Engineer: The target is a VTC domain-containing protein, and the binder is a 64-residue minibinder.

Target sequence: MNEKGRHEHKIYVNTSDFMQLSAKLKYIAKPDENVLEDGGYKIRSLYFDNYTDKAVVEKLSGQSKREKFRLRYYNDDTSFIRLERKSKANRLCYKESAVITAEQCESLLLGNYDCLKLPDSPLLMELYTKIRYQNLRPKNIVDYRREAYTYHAGNVRITFDSNIRTSNSVVGFLNPALTTIPAANAIIMEIKYDGFLPDIIRDILQIGSRNQTEFSKYVVARLV

Starting binder: SDFEEALAFYREEFPKMTDKQLEAFLEYARKHYDGSEEDLLTFRAAKQVYDEVRAQWKREGKSR

Folding the sequences together gives this model.
């Protein structure tokens, strides 16, 4: 169970900024271990929301305390799927996760939620109760490409998310041939860290001269 | 009501748990079910059934 909140900044970057920043980061930081040959990796996420679009509304209204659930896997590898609960409280971001099998995922996508009633997983039980009693349902798939870098001091993770695409055809979550459409043309730099952000990282990324955003891939995808 | 349905769910599931599972679930719920009125109602249902199950286990002389 992850108990520490992390700081998170999101910044729009253009292609020129992305190329310059990623080039600098390659000299001082470690690329993520899961990269493909081209230095990045594909992420597919399935987001849950209720019939009143509670997660969308909370994000758009700027609620200081909010949460969302998603399924996620990488590089079309369905042998390792995570359920993630992301929450934000008083400017800090929290994440809880549990692994589910492709078979459990298929059952869930077909509307059979009984596989979530597992006493050893409080997170899965929470998802079940919210599906059952708060009308939480799979809503939307978001695909994007990520380039990621880590830096040991401050436990820093910097990601560049691009090629953001979406589909409402949630039953196709495990299908690599699922048709998607563009959701955003932006490149989003995300910076996550514990406690403090080292000056070398702050200076290289020019954080003081950039405008932060409250960009949400899920919210943007739902508005398409 | 959603509260009564949550009570029924926990009354079915909590007795099936071990001591460790039930305590882990309650601690998780205390930490995470604090955001909305729906979450608070769900936590109240869980806490109420937790108290019921613990009392029953005590009467039975049972440890799980």
């Amino acid at each position: 169970m992850n108990e520490k909140g992390r700081h998170e900044h999101k910044i729009y970057v253009n292609t020129s900024d992305f190329m310059q920043l990623s080039a600098k980061l390659k000299y001082i930081a470690k690329p993520d271990e899961n990269v493909l040959e081209d230095g990045g990796y594909k992420i597919r996420s399935l987001y849950f929301d209720n019939y009143t679009d509670k997660a969308v509304v909370e994000k758009l209204s700027g609620q200081s305390k909010r949460e969302k659930f998603r399924l996620r896997y990488y590089n079309d590898d369905t042998s390792f799927i995570r359920l993630e609960r992301k929450s934000k409280a008083n400017r800090l971001c929290y994440k809880e996760s549990a692994v589910i099998t492709a078979e459990q995922c298929e059952s869930l996508l077909l509307g059979n939620y009984d596989c979530l009633k597992l006493p050893d997983s409080p997170l899965l039980m929470e998802l079940y109760t919210k599906i059952r009693y708060q009308n939480l349902r799979p809503k939307n798939i978001v695909d994007y490409r990520r380039e990621a870098y880590t830096y040991h001091a401050g436990n820093v993770r910097i990601t560049f998310d691009s090629n953001i695409r979406t589909s409402n055809s949630v039953v196709g979550f495990l299908n690599p041939a699922l048709t998607t459409i563009p959701a955003a043309n932006a490149i989003i730099m995300e910076i996550k860290y514990d406690g403090f952000l080292p000056d070398i990282i702050r200076d290289i990324l020019q954080i003081g001269s950039r405008n932060q955003t409250e960009f949400s891939k899920y919210v943007v995808a739902r508005l398409v | 009501s959603d509260f009564e349905e949550a009570l029924a769910f926990y009354r079915e599931e909590f007795p099936k748990m071990t001591d460790k599972q039930l305590e882990a679930f309650l601690e998780y719920a205390r930490k995470h079910y604090d955001g909305s009125e729906e979450d608070l109602l769900t936590f109240r249902a869980a806490k109420q059934v937790y108290d019921e199950v613990r009392a029953q286990w005590k009467r039975e002389g049972k440890s799980r």

What does the site look like?

Analyst: It is mostly helical, spanning target residues Pro122 to Gln134, with Lys117, Pro119 and Asp120 in an adjoining loop and Arg85 and Glu96 on strands. The binder meets it with three helices. All structures and outcomes here are predictions, with no experimental measurements behind them.

Engineer: How would binding shift if the binder took on Tyr28→Val?

Analyst: It would likely weaken. Tyr28, in the binder's second helix, rests against the target's Pro122, Leu123 and Glu126 and hydrogen-bonds to that glutamate. Valine gives no reliable pose, plausibly because it has neither the reach nor the hydroxyl. The starting design remains the current lead.

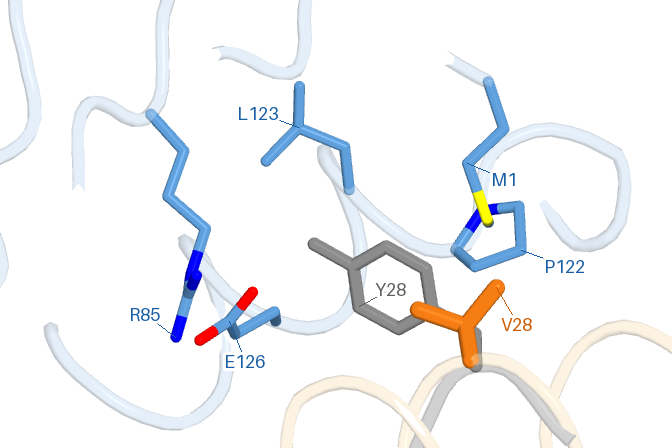
Tyr28→Val laid onto the earlier pose, with the old side chain gray, the new one orange, and target residues, including Pro122, Leu123 and Glu126, blue. Only one of the repeated predictions is pictured each time, with dashes for its possible hydrogen bonds; some don't hold up in repeat predictions, and the text doesn't count them.

Engineer: Say what Tyr28→Met does to the interaction.

Analyst: It is predicted to loosen it, and again the binder cannot be placed with confidence. Methionine is longer and more flexible than valine, but has no ring or hydroxyl. Hydrophobic length alone seems not to replace tyrosine, so Tyr28 stays.

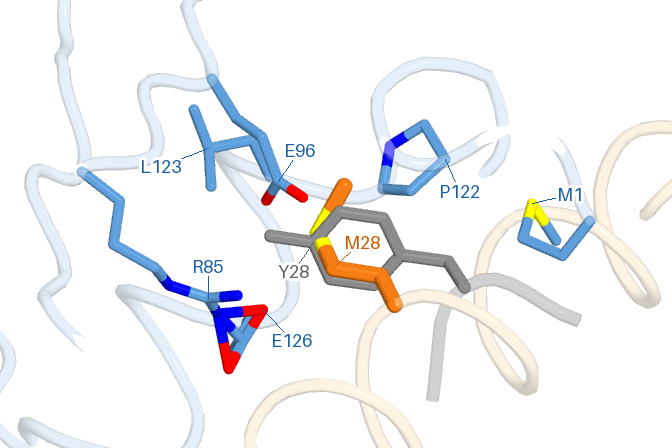
Tyr28→Met, with target residues Pro122, Leu123 and Glu126.

Engineer: Does Phe25→Tyr improve binding?

Analyst: Yes, by a large predicted margin, and this becomes the current lead. Either ring sits on the target's Pro122 and Met125 from the second helix. Elsewhere, binder Tyr33 gains contact with target Lys130, while binder Tyr10 leaves target Thr129 and binder Ser36 loses its hydrogen bond to target Lys54. The added hydroxyl has no evident target partner, so the contacts don't explain so large a gain.

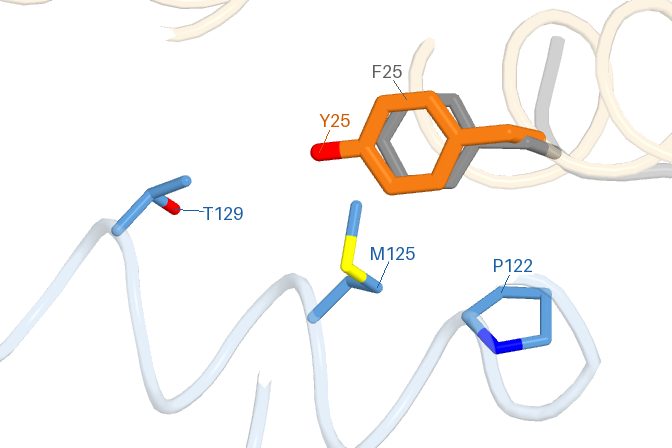
Phe25→Tyr, with target residues Pro122, Met125 and Thr129.

Engineer: His32→Tyr: keep or toss?

Analyst: Either; predicted binding is about the same. At the end of the second helix, both residues lie against target Arg85, make a backbone hydrogen bond with it and hydrogen-bond to target Glu96. Tyrosine adds some packing on Glu96, but either polar ring appears adequate. The current lead retains histidine.

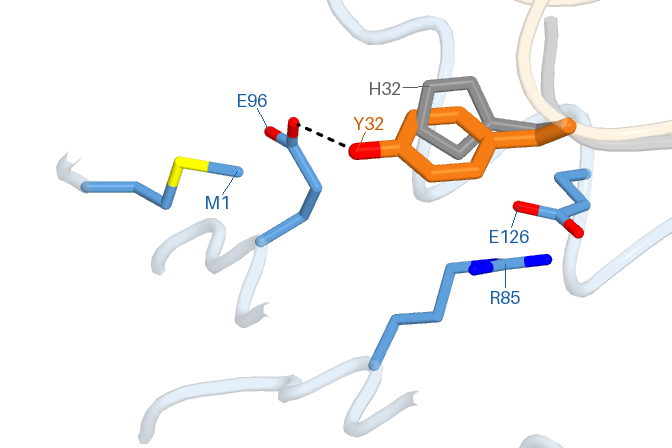
His32→Tyr, with target residues Arg85, Glu96 and Glu126.

Engineer: Is binding worse or better with Tyr28→Phe?

Analyst: Far worse in the prediction, with no dependable pose, so tyrosine stays. Phenylalanine keeps the ring and removes only the hydroxyl. All three replacements here lack that group, which suggests that the hydrogen bond to target Glu126 is an important anchor.

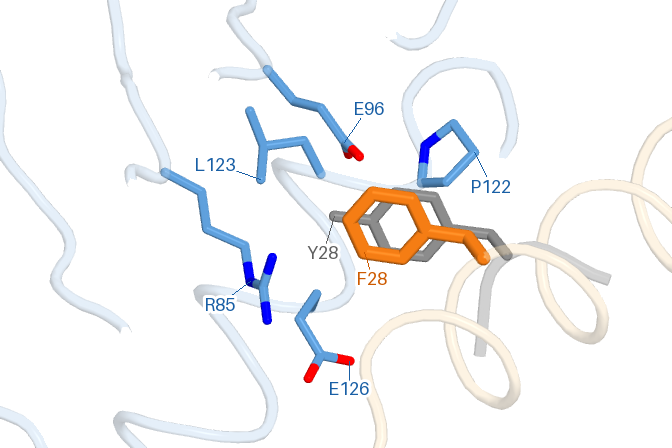
Tyr28→Phe, with target residues Pro122, Leu123 and Glu126.

Engineer: How would binding shift with Asp2→Ala?

Analyst: It would probably not shift. At the start of the first helix, aspartate only grazes target Tyr133, and so does alanine. The charge seems to contribute little, and the current lead is unchanged.

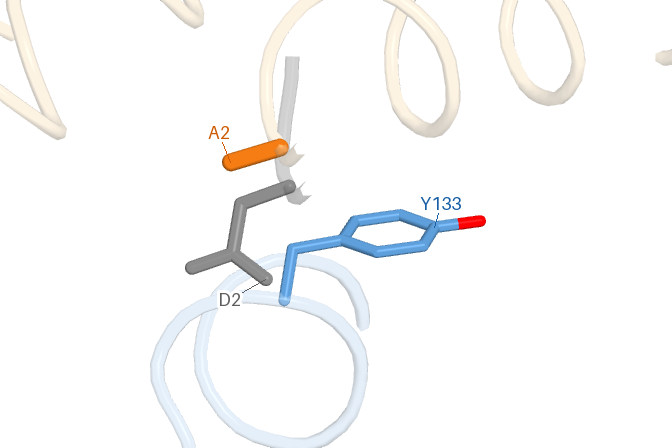
Asp2→Ala, with target residue Tyr133.

Engineer: What does Ala24→Ile do to the interaction?

Analyst: It loosens the modelled interaction, so alanine stays. This second-helix position only brushes target Pro122 with either side chain, while binder Tyr33 loses contact with target Lys130. The branched bulk may disturb how the binder sits without adding useful packing.

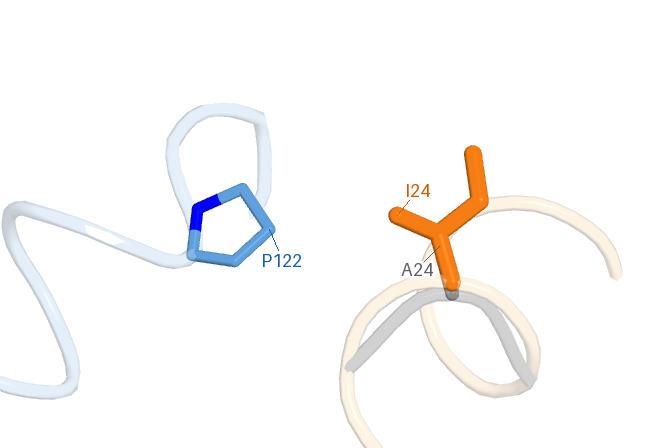
Ala24→Ile, with target residue Pro122.

Engineer: Does Gln21→Trp improve binding?

Analyst: No, predicted binding is much worse, and the substitution is dropped. Gln21, early in the second helix, lies against target Pro119 and hydrogen-bonds to target Asp120. Tryptophan yields no trustworthy pose. Its large, rigid ring probably cannot reproduce the slender amide's fit against this loop.

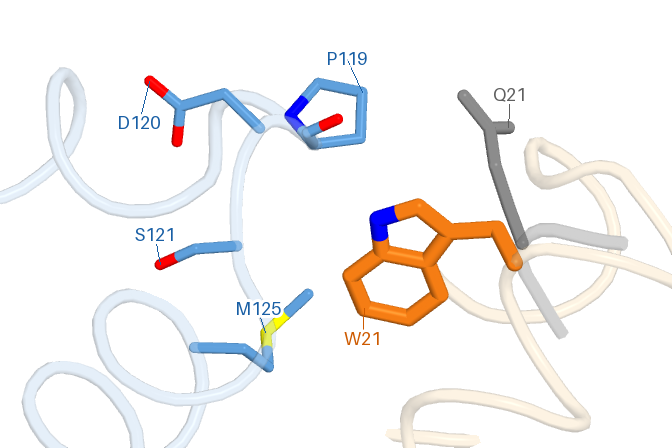
Gln21→Trp, with target residues Pro119, Asp120, Ser121 and Met125.

Engineer: Asp39→Thr: keep or toss, binding-wise?

Analyst: Toss; computed binding worsens sharply. From the third helix, Asp39 forms a salt bridge with target Lys130 and a hydrogen bond with target Gln134. With threonine, the binder's placement is uncertain. A neutral side chain cannot make that salt bridge, which may account for the loss.

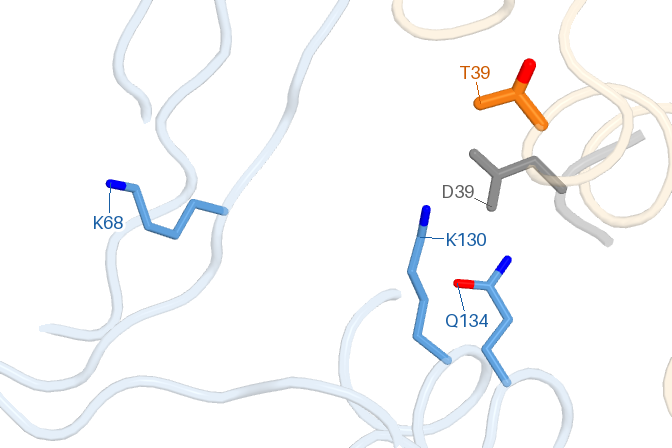
Asp39→Thr, with target residues Lys68, Lys130 and Gln134.

Engineer: Is binding worse or better with Glu13→Lys?

Analyst: Worse, as modelled, so glutamate stays. Glu13, in the first helix, makes a salt bridge with target Lys117, whereas lysine settles on target Met125 and the pose shifts. The binder gains contacts with the target's Glu96 and Ser87, but its Tyr33 loses hold of target Glu126, Thr129 and Lys130. Turning an attractive charge pair into a repulsive one plausibly drives the move.

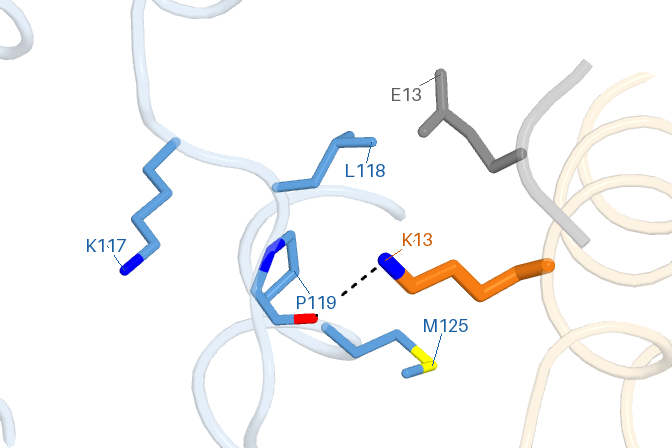
Glu13→Lys, with target residues Lys117, Leu118, Pro119 and Met125.

Engineer: How would binding shift if the binder took on Asp2→Leu?

Analyst: It would probably strengthen, and this trial supplies the new current lead. Leucine packs against target Tyr133, which aspartate hardly reaches. Since alanine makes no difference here, the gain likely comes from a larger hydrophobic surface meeting the ring, rather than from removing the charge.

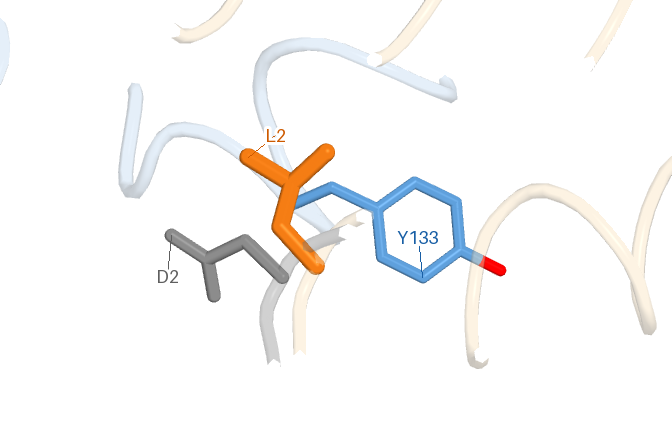
Asp2→Leu, with target residue Tyr133.

Engineer: Say what Tyr10→Arg does to the interaction.

Analyst: It is expected to loosen it greatly, so Tyr10 stays. This first-helix tyrosine only skims target Thr129. Arginine instead contacts target Thr52 and hydrogen-bonds to its backbone, with the binder in a different pose. So faint an original contact doesn't explain the loss; tyrosine may help support the binder's own shape.

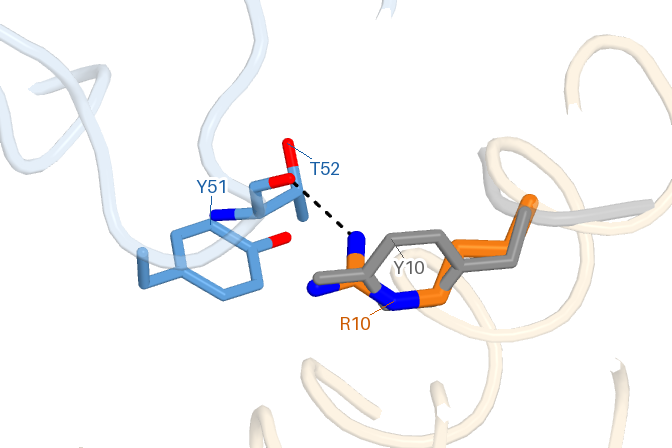
Tyr10→Arg, with the old binder laid onto the new pose beside target residues Tyr51 and Thr52.

Engineer: Does Ala6→Leu improve binding?

Analyst: Yes, according to the prediction, and it joins the current lead. Alanine has no consistent target contact, while leucine reaches target Tyr133. It sits about one helical turn from binder Leu2, so the two probably form a continuous hydrophobic surface against that ring.

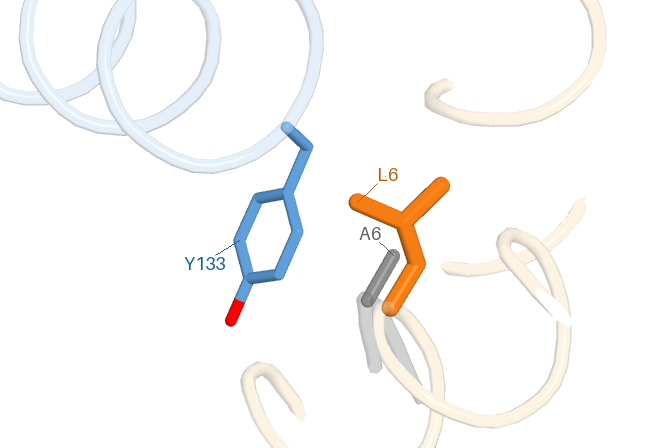
Ala6→Leu, with target residue Tyr133.

Engineer: Phe9→Ile: keep or toss?

Analyst: Toss; predicted binding falls steeply. Phe9 extends from the first helix to the target's Lys117, Met125, Tyr128, Thr129 and Tyr133. Isoleucine touches only target Arg132, in a shifted pose. New contacts appear, including a salt bridge from binder Glu12 to that arginine, but binder Gln21 and His32 lose hydrogen bonds to target Asp120 and Arg85, respectively. The broad ring seems to seat the binder in a way that a smaller, branched side chain cannot.

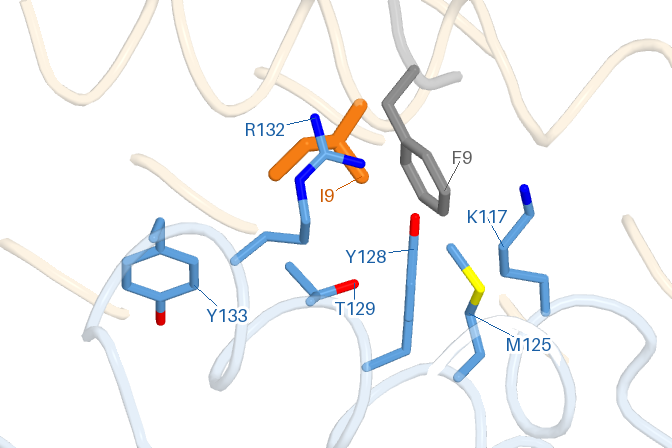
Phe9→Ile, with target residues Lys117, Met125, Tyr128, Thr129, Arg132 and Tyr133.

Engineer: Is binding worse or better with Gln21→Ile?

Analyst: Much worse, as computed, so glutamine stays. Isoleucine touches target Asp120 but gives up the hydrogen bond to it and the packing on target Pro119. Binder Tyr33 also loses target Lys130, and added contacts with target Met125 and Arg85 don't compensate. Together with the tryptophan trial, this suggests the aspartate wants a slim, well-placed hydrogen-bond donor.

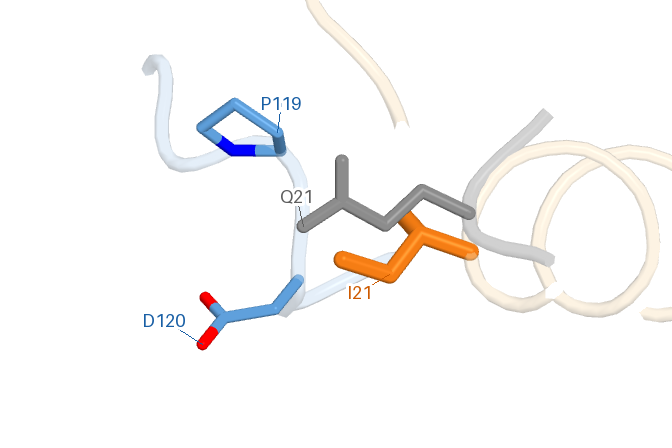
Gln21→Ile, with target residues Pro119 and Asp120.

Engineer: How would binding shift with Glu38→Asp?

Analyst: It would probably hold steady. Both acids rest against target Gln134 from the third helix, so the shorter one apparently reaches far enough. The current lead keeps glutamate.

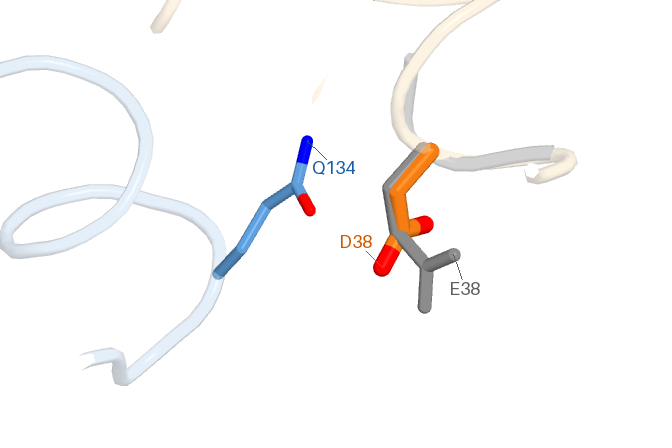
Glu38→Asp, with target residue Gln134.

Engineer: Which design ranks best overall?

Analyst: The one carrying Asp2→Leu + Ala6→Leu + Phe25→Tyr, which is predicted to bind far better than the start, with a confidently modelled interface.

Its sequence: SLFEELLAFYREEFPKMTDKQLEAYLEYARKHYDGSEEDLLTFRAAKQVYDEVRAQWKREGKSR

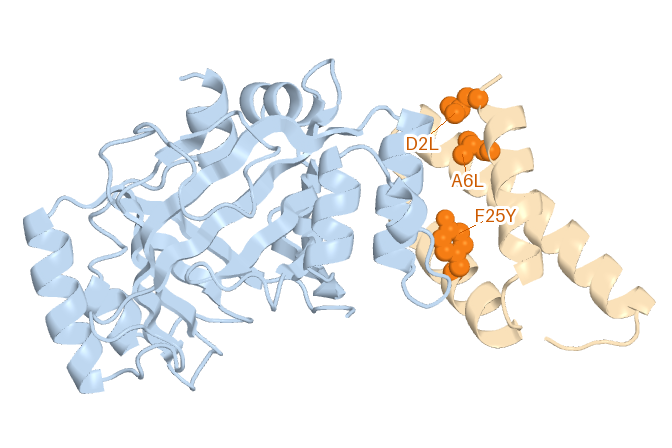
The whole final complex, with the target pale blue, the binder pale orange, and binder Leu2, Leu6 and Tyr25 as orange spheres.

Engineer: What does this target want from a binder?

Analyst: The predictions favor aromatic and hydrophobic packing along its helical surface. On the binder's first helix, that means a broad ring at Phe9, with leucines at positions 2 and 6 against target Tyr133. On the second, tyrosine is preferred to phenylalanine both at position 25, over target Pro122 and Met125, and at position 28, where it hydrogen-bonds to target Glu126.

They also favor matched polar partners around that surface: binder Glu13 for target Lys117, binder Gln21 for target Asp120, and binder Asp39 for target Lys130 and Gln134. Binder position 32 accepts histidine or tyrosine, and position 38 either acid.

The binder substitutions they argue against are those that remove the Tyr28 hydroxyl or the Phe9 ring, reverse the charge at 13, neutralize 39, or put a bulky hydrophobic residue at 21. Isoleucine at 24 and arginine at 10 also lower predicted binding, so a position with little target contact is not necessarily free to change.